Client: I have a nanobody designed against alkylmercury lyase from Halorussus. How does it sit?

Target: MSEPDSANVESSGEPSDVESNETESSDRPNTTGRNDAAPVEERRLRPEVAENLRTLFGTDDRPETFGGWLDTLAETFGDDWPPAVPELCHDEDGRHRAETDDETYRFVCVLDAVLLPFLVDESVEVRSAGPETGETVTSVVSQAGIETDPEDAVLSFGVASVEPGTEVTARLTYETMCPYIHAFPDRDAYEQWDERTDAPTTAMPLSDGFALARAMARV

Starting design: EVQLLESGGGLVQPGGSLRLSCAASGFTIDDDSMSWVRQAPGKGPEWVSGIFSWSFYIYYADSVKGRFTISRDNSKNTLYLQMNSLRAEDTAVYYCAKLKSMYYSLKIEYRGQGTLVTVSS

Structure prediction before any mutation:
Amino acid sequence: MSEPDSANVESSGEPSDVESNETESSDRPNTTGRNDAAPVEERRLRPEVAENLRTLFGTDDRPETFGGWLDTLAETFGDDWPPAVPELCHDEDGRHRAETDDETYRFVCVLDAVLLPFLVDESVEVRSAGPETGETVTSVVSQAGIETDPEDAVLSFGVASVEPGTEVTARLTYETMCPYIHAFPDRDAYEQWDERTDAPTTAMPLSDGFALARAMARV
Amino acid sequence: EVQLLESGGGLVQPGGSLRLSCAASGFTIDDDSMSWVRQAPGKGPEWVSGIFSWSFYIYYADSVKGRFTISRDNSKNTLYLQMNSLRAEDTAVYYCAKLKSMYYSLKIEYRGQGTLVTVSS
């Protein structure tokens, strides 16, 4: 019987840096491309975002996930949800341009642009200028799906703090949320903007933003 | 409390024009979303046009686009509807409405007594 030699010496220094995550999509098969994402309702909210949603909507508990926030929308607005097209966050200087066959719209937040196909039942071309560099993210959105350029574009989702006890309105939700909901060409652009932003935000792939808009339309 | 007083209705021939006015009291029209709603004889109410305070968006029903113009004069606290190229199907009672600021889906909080527009063909 051969004897093992004891020549292995391992040095284990602790890693000094946290690498960028390596867990994107490699754990699950990609069966249908960009439009077959994991349920957005299960995506967790950052605690700071969730707390600001709690105070904005005046609920007892923080929504822990986007699904919890969608339940809050349904409870708050009931049969008045979803908004009609005129009730979206229109602004002539808005960063998010949405084109249908017949109309051109500009919105303060990208989520209203992505929601639009569910309100008008048309394909919509969206051109978004990022708030950090002005770089354009383009999307073609329909009820069936979204195509984005660049493919790994990111959506921010954020909420400013609100005085507890303030009555929620459509106007208040747009004033406190829309300035923090934008499209970015990549995560680095989002992170540069987020570092300067005066409210807590989180990010997701823009394709998950589509799934969120679809879920909002069906609340 | 809140009051909305419509005026300017009347009888007009097809292709004619009318200007409706809505004098508001009890609130400042610049702070709130306002709309015009009409109801034809024997029919349900129909949304015509709106101005939304928080987006400043102006909306028109497809049936009136290009013919009707909504506006407001904040110094007179008055909402207007300029109606051009009138058609028989525009015959209705026209109501000025203040929309709820809390809700979506064009919910009406207050409306006036209305002013009758008759377009004879």
């Amino acid at each position: 019987m051969s004897e093992p030699d004891s020549a292995n010496v391992e040095s284990s220094g602790e890693p000094s840096d946290v690498e960028s995550n390596e867990t994107e999509s490699s754990d699950r098969p990609n069966t249908t491309g960009r439009n077959d994402a994991a349920p957005v309702e299960e995506r967790r909210l950052r605690p700071e975002v969730a707390e600001n949603l709690r105070t904005l909507f005046g609920t007892d508990d923080r929504p822990e996930t986007f699904g919890g926030w969608l339940d809050t929308l349904a409870e708050t607005f009931g049969d008045d949800w979803p908004p009609a097209v005129p009730e979206l966050c229109h602004d002539e200087d808005g960063r998010h341009r949405a084109e249908t066959d017949d109309e051109t719209y500009r919105f303060v937040c990208v989520l209203d642009a992505v929601l639009l196909p569910f309100l008008v039942d048309e394909s919509v071309e969206v051109r978004s200028a990022g708030p950090e560099t002005g770089e354009t993210v383009t999307s073609v959105v329909s009820q069936a799906g979204i195509e984005t350029d660049p493919e790994d574009a990111v959506l921010s989702f954020g909420v400013a703090s609100v005085e507890p006890g303030t009555e929620v309105t459509a106007r208040l939700t747009y004033e406190t949320m829309c300035p923090y909901i934008h499209a970015f060409p990549d995560r680095d652009a989002y992170e540069q903007w987020d570092e300067r932003t005066d409210a807590p935000t989180t990010a997701m792939p823009l394709s998950d933003g589509f799934a969120l808009a679809r879920a909002m339309a069906r609340v | 409390e809140v009051q909305l007083l419509e005026s300017g209705g009347g009888l007009v021939q097809p292709g004619g024009s009318l200007r409706l006015s809505c004098a508001a009291s009890g609130f400042t029209i610049d702070d709130d979303s306002m709309s015009w709603v009409r109801q034809a004889p024997g029919k349900g109410p129909e949304w015509v046009s709106g101005i939304f305070s928080w987006s400043f968006y102006i909306y028109y029903a497809d049936s009136v686009k290009g013919r009707f113009t909504i506006s407001r004069d904040n110094s007179k606290n008055t909402l207007y509807l300029q109606m051009n190229s009138l058609r028989a199907e525009d015959t209705a009672v026209y109501y000025c409405a203040k929309l709820k600021s809390m809700y979506y889906s064009l919910k009406i909080e207050y409306r006036g007594q209305g002013t009758l527009v008759t377009v004879s063909s």

Consultant: With each chain numbered sequentially, not by an antibody scheme, CDR2 residues F52, Y57 and Y59 gather around target P86, while binder W54 lies against target E87, R171 and Y174. In CDR3, Y104 meets a largely hydrophobic target patch including F77, W81 and P83, and K107 forms a salt bridge with target D80. Structures and outcomes alike come from computer prediction, not from an assay.

Client: The first candidate is S53V, at a CDR2 serine that only grazes target R171.

Consultant: That is expected to hurt. No reliable pose emerges, so the contacts cannot explain why.

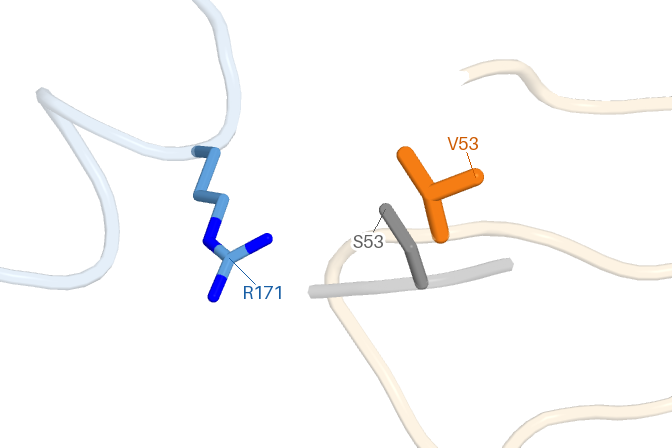
S53V near target R171, with the old side chain gray, the new one orange and target residues blue. Only one of the repeated predictions is pictured each time, with dashes for its possible hydrogen bonds; some don't hold up in repeat predictions, and the text doesn't count them.

Client: What about Y57L? This tyrosine rests on target P86 and H90.

Consultant: It is expected to hurt badly, and the binder's placement becomes uncertain. A flat aromatic ring may suit the proline and histidine rings better than a branched leucine does.

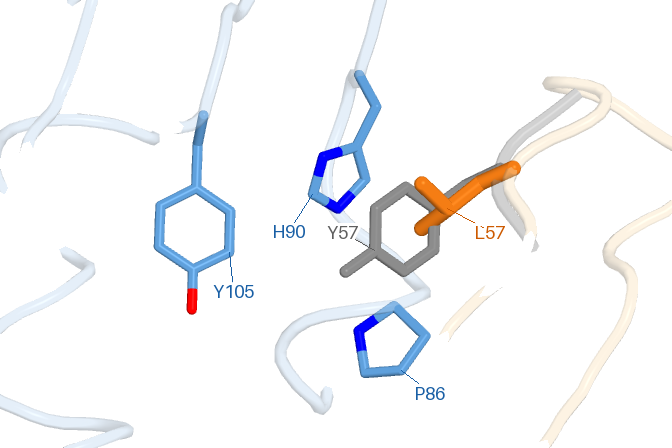
Y57L with target P86, H90 and Y105.

Client: And Y104E/S105R? Y104 covers the hydrophobic patch, and S105 hydrogen-bonds to target D80 and E87.

Consultant: Expect the pair to hurt greatly, leaving no dependable pose. Burying glutamate in that patch is plausibly costly, though neither substitution is isolated.

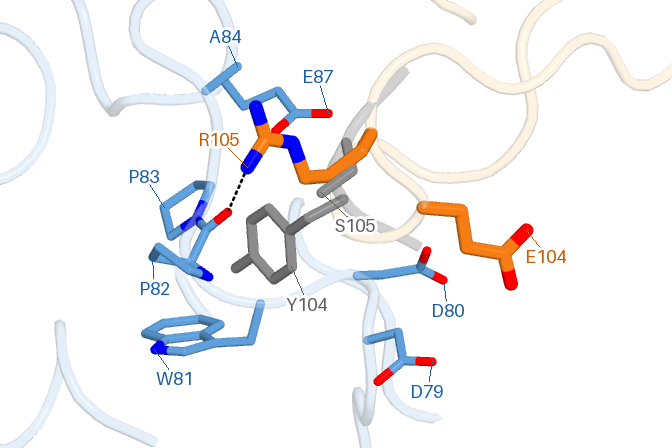
Y104E/S105R with target D79 through A84 and E87.

Client: Suppose S105R comes with S55T, where the CDR2 serine touches target H90.

Consultant: S55T/S105R is expected to help and becomes the incumbent. T55 reaches target C89 and Y174 as well as H90, and R105 lies along target D80 and P82, hydrogen-bonding to the latter's backbone. The pose shifts, with binder Y103 replacing Y104 on the hydrophobic patch. Added contact from either substitution could explain the gain.

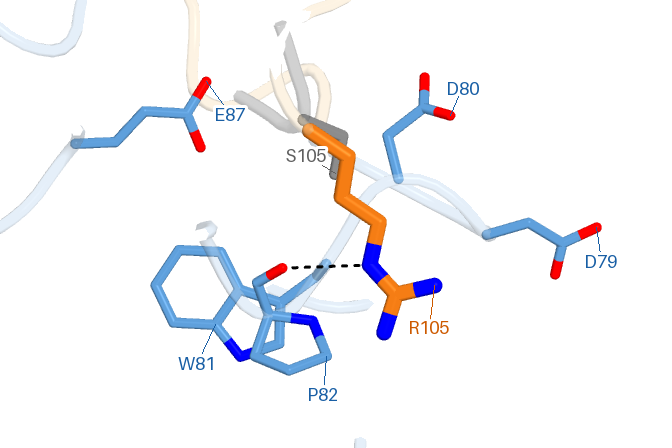
S105R with target D79 through P82 and E87.

Client: Binder Y104 now leans on target D80. What does Y104F do?

Consultant: It is expected to make little difference, so the incumbent stays. F104 takes over target F77, W81 and P83 while binder Y103 leaves them, and perhaps that exchange of rings cancels out.

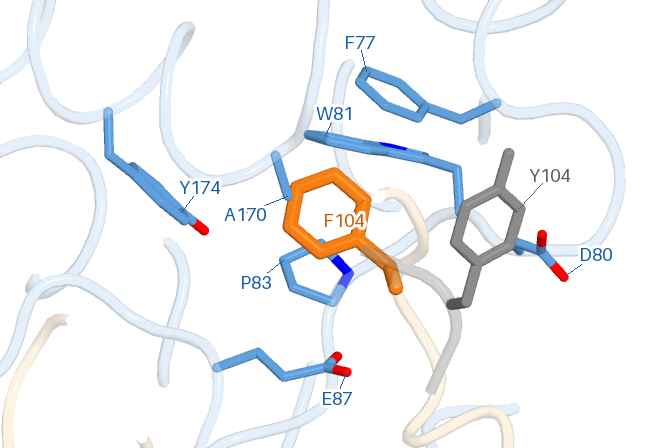
Y104F with target residues including F77, D80, W81 and P83.

Client: Consider W54M/S101A/L106I. W54 contacts target A170, R171 and Y174. In CDR3, S101 skims target T169 and A170, and L106 meets target A84, P86 and E87.

Consultant: Together they are expected to hurt severely. No trustworthy pose remains; losing tryptophan's broad face is one possible cause among the three.

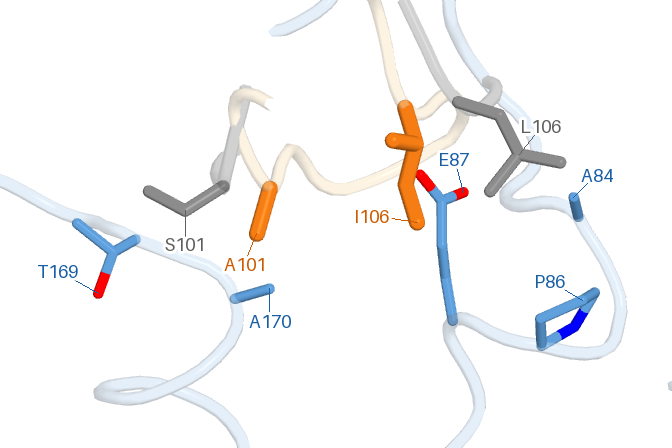
L106I and S101A laid onto the earlier pose, with target A84, P86, E87, T169 and A170.

Client: How about T55S/Y57F/R105S? T55 touches target C89, H90 and Y174, Y57 sits on target P86 and H90, and R105 lies along target D80 and P82.

Consultant: This combination is expected to hurt. Binder F57 keeps the tyrosine's partners, but S55 retains only target H90, and the pose shifts. Undoing the earlier pair may matter more than losing the hydroxyl.

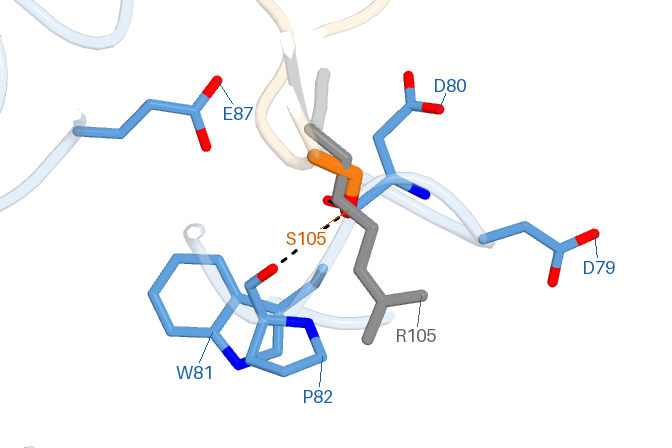
R105S with target D79 through P82 and E87.

Client: Take F52V/S101E/M102E. F52 contacts target P86 and E87, S101 brushes target T169 and A170, and M102 in CDR3 lies against target F77, V168 and T169.

Consultant: These are expected to help, and all three carry forward. In a different pose, V52 keeps target P86, E101 hydrogen-bonds to target T169 and the R171 backbone, and E102 hardly reaches target D80. Glutamate's longer reach at 101 is a plausible benefit, but the credit cannot be divided.

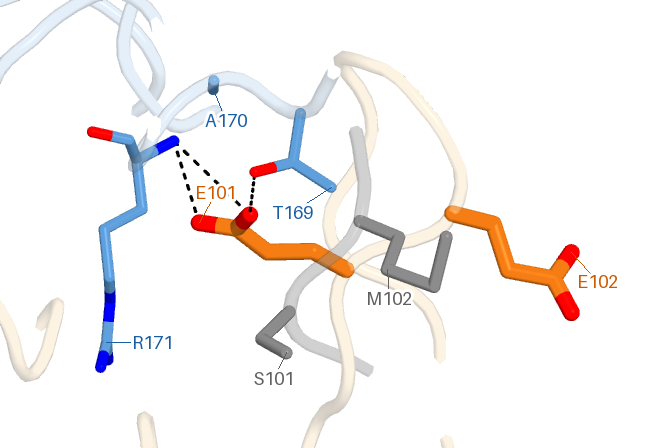
S101E/M102E with target T169, A170 and R171, the old binder laid onto the new pose.

Client: In this incumbent, Y104 contacts target F77, W81, T169, A170 and T173, while L106 touches target E87 and bonds to it through its own backbone. What of Y104K/L106K?

Consultant: The lysines are expected to hurt. K104 moves toward target D80 and P82, and K106 nearly loses target E87. Nearby acidic residues apparently do not compensate for the lost packing.

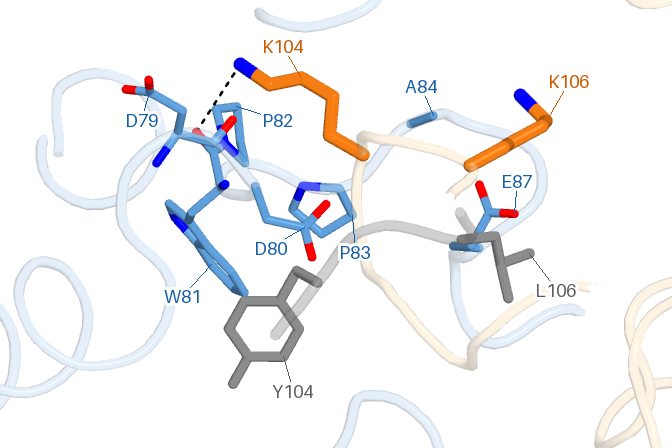
Y104K/L106K with target D79 through A84 and E87, the old binder laid onto the new pose.

Client: And Y57R/R105T? Y57 still rests on target P86 and H90. R105 bonds to the target backbone at D80 and P82 and forms a salt bridge with target E87.

Consultant: That candidate is expected to hurt heavily and has no reliable pose. As with Y57L, losing the ring may be responsible, though R105T could contribute.

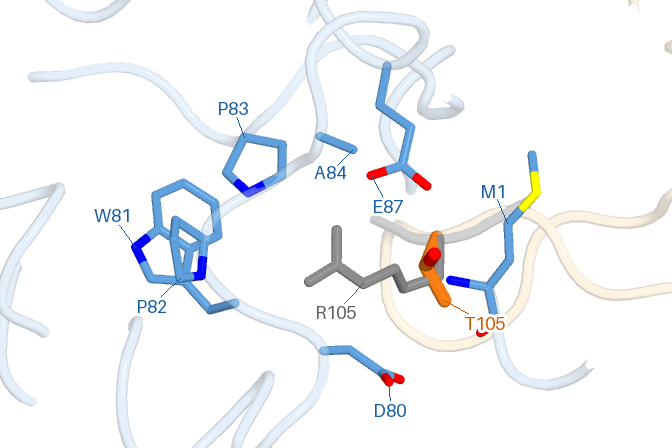
R105T laid onto the earlier pose, with target residues including D80, P82 and E87.

Client: What happens with Y59V/Y104H? Y59 touches target P86, and Y104 occupies the hydrophobic patch.

Consultant: Expect it to hurt a great deal. V59 still meets target P86, while H104 keeps target F77, W81 and A170 but loses T169 and T173 as the pose shifts. Both smaller side chains may fill their sites less well.

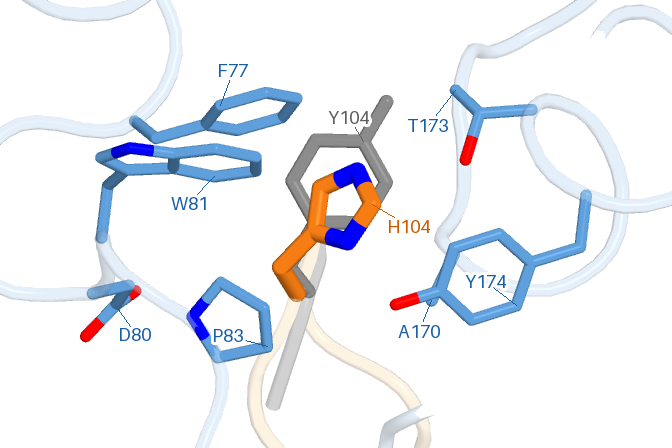
Y104H with target residues including F77, W81, A170 and T173.

Client: Next is Y103H/L106D/I108N, all in CDR3. Y103 touches target F77 and shares a backbone hydrogen bond with target A170, L106 contacts target E87, and I108 meets target E3.

Consultant: The trio is expected to hurt sharply. H103 only grazes target D80, and the other two hold no steady contact. Repulsion between binder D106 and target E87 may add to the loss of packing.

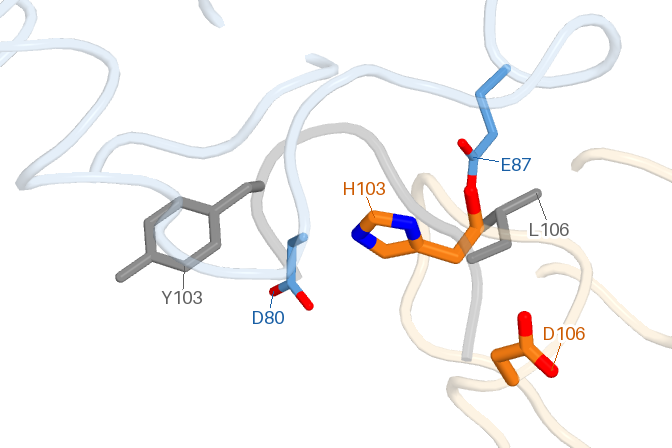
Y103H/L106D with target D80 and E87, the old binder laid onto the new pose.

Client: What about Y103V/R105Y/K107N? Y103 meets target F77 and A170, while R105 and K107 form salt bridges with target E87 and D80, respectively.

Consultant: It is expected to hurt. All three new residues contact target D80, but both salt bridges disappear, as does the backbone bond to target A170. This acidic stretch may prefer positive partners here, though the lost ring at 103 could also matter.

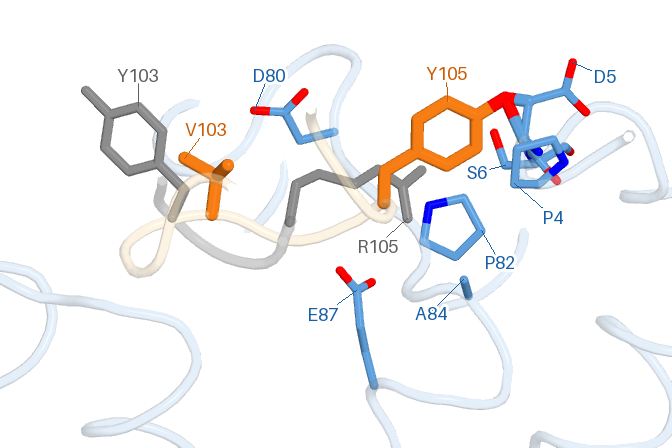
R105Y/Y103V with target residues including D80, P82 and E87.

Client: And W54L alone, where tryptophan lies against target A170, R171 and Y174?

Consultant: This substitution is expected to hurt. Leucine touches the same three residues, yet binder E101 loses contacts with target T169 and R171. The larger ring may help seat that neighboring part of the interface.

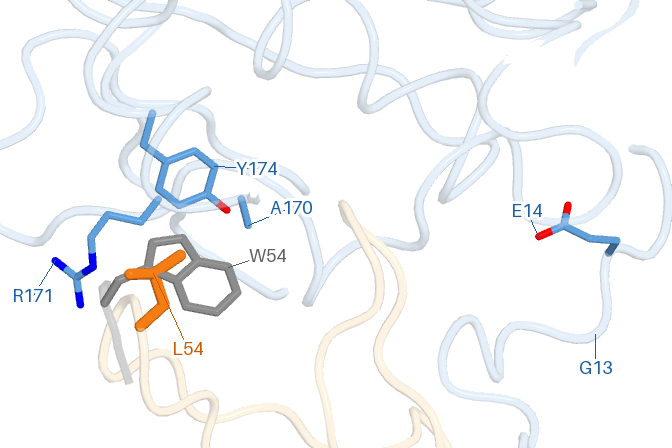
W54L with target residues including A170, R171 and Y174.

Client: What does Y104F do in this incumbent, where the tyrosine contacts target F77, W81, T169, A170 and T173?

Consultant: Here it is expected to help greatly, giving a new incumbent. F104 nestles among target F57, F77, D80, W81, P83, V168 and T169 and makes a backbone hydrogen bond with D80. Binder E101 gains a salt bridge to target R171. Without its hydroxyl, the ring may settle better into the hydrophobic patch. Since the same substitution is neutral in the earlier design, the benefit seems to depend on the surrounding residues and pose.

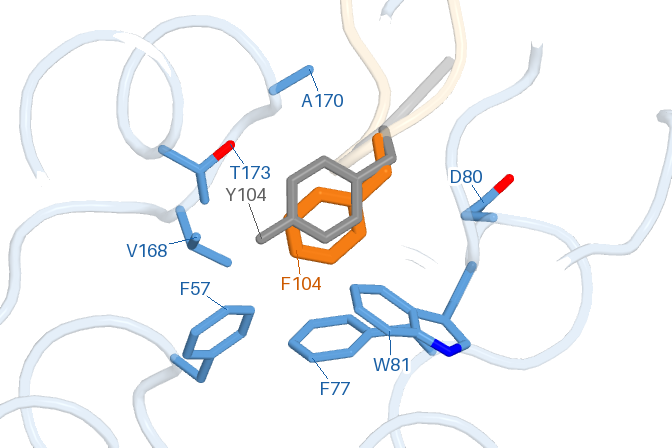
Y104F with target residues including F57, F77, W81 and V168.

Client: Consider Y57F/F104Y/R105L. Binder Y57 now touches target V85, P86, H90 and Y105, F104 fills the patch, and binder R105 contacts target D80 and the P82 backbone.

Consultant: Those are expected to hurt badly. Y104 gains a hydrogen bond to target T173 but loses target F57 and V168. Binder L105 lacks the bond to target P82, and binder F57 loses target V85. Restoring the hydroxyl at 104 probably accounts for part of the drop.

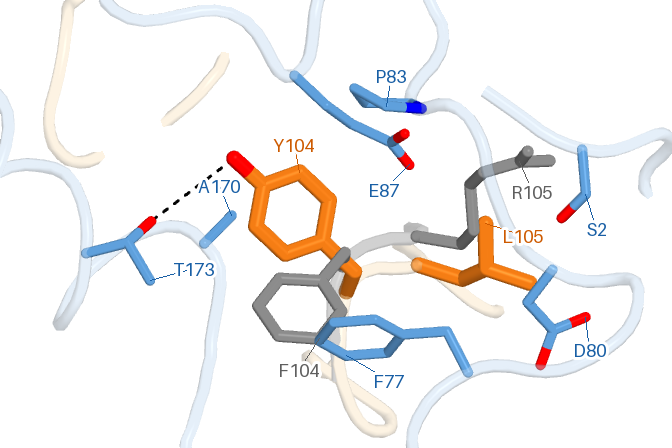
F104Y/R105L with target residues including S2, F77, D80 and T173.

Client: How does E101D/R105Y fare? E101 touches target T169, bonds to the target backbone at A170 and R171, and pairs with R171's charge. R105 contacts target D80 and P82.

Consultant: Expect this pair to hurt severely. D101 keeps only target T169, and binder Y105 hydrogen-bonds to target D80 instead of P82. Aspartate may be too short to make glutamate's bonds, although its effect is not isolated.

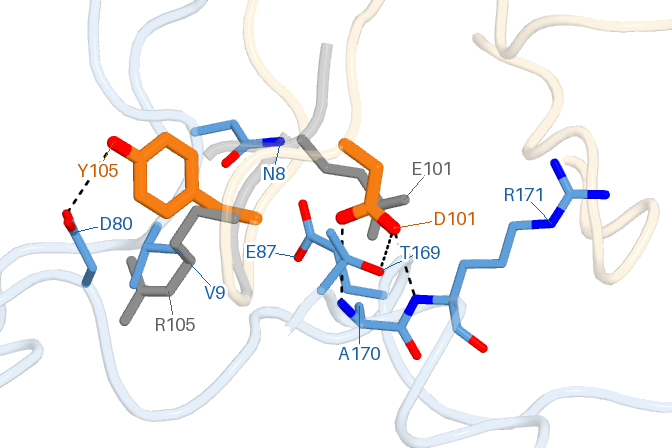
R105Y/E101D with target residues including D80, T169, A170 and R171.

Client: Which design is best overall?

Consultant: The one carrying F52V/S55T/S101E/M102E/Y104F/S105R. It is predicted to bind far better than the start, with a confidently modelled interface.

Final design: EVQLLESGGGLVQPGGSLRLSCAASGFTIDDDSMSWVRQAPGKGPEWVSGIVSWTFYIYYADSVKGRFTISRDNSKNTLYLQMNSLRAEDTAVYYCAKLKEEYFRLKIEYRGQGTLVTVSS

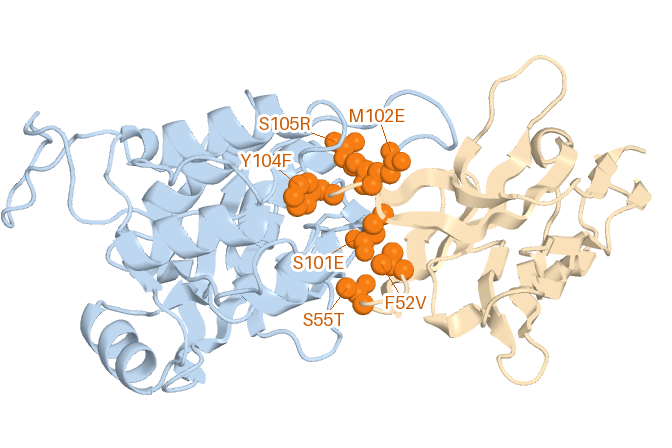
The whole final complex, target pale blue and binder pale orange, with side chains that differ from the start as orange spheres.

Client: So what does this target want from a binder?

Consultant: In the final pose, the predictions favor phenylalanine at binder 104 for the patch around target F77 and W81, tryptophan at 54 against target A170, R171 and Y174, and an aromatic ring at 57 over target P86 and H90. They also prefer serine to valine at 53. Single substitutions support these choices.

With less certainty, because the evidence comes from combinations, they favor binder E101 reaching target R171, T55 beside target H90, Y103 against target F77, L106 on target E87, and positive R105 and K107 near target D80. They argue against shrinking the rings at binder 54, 57, 59 and 103, shortening the acid at 101, or putting charge at 104 and 106.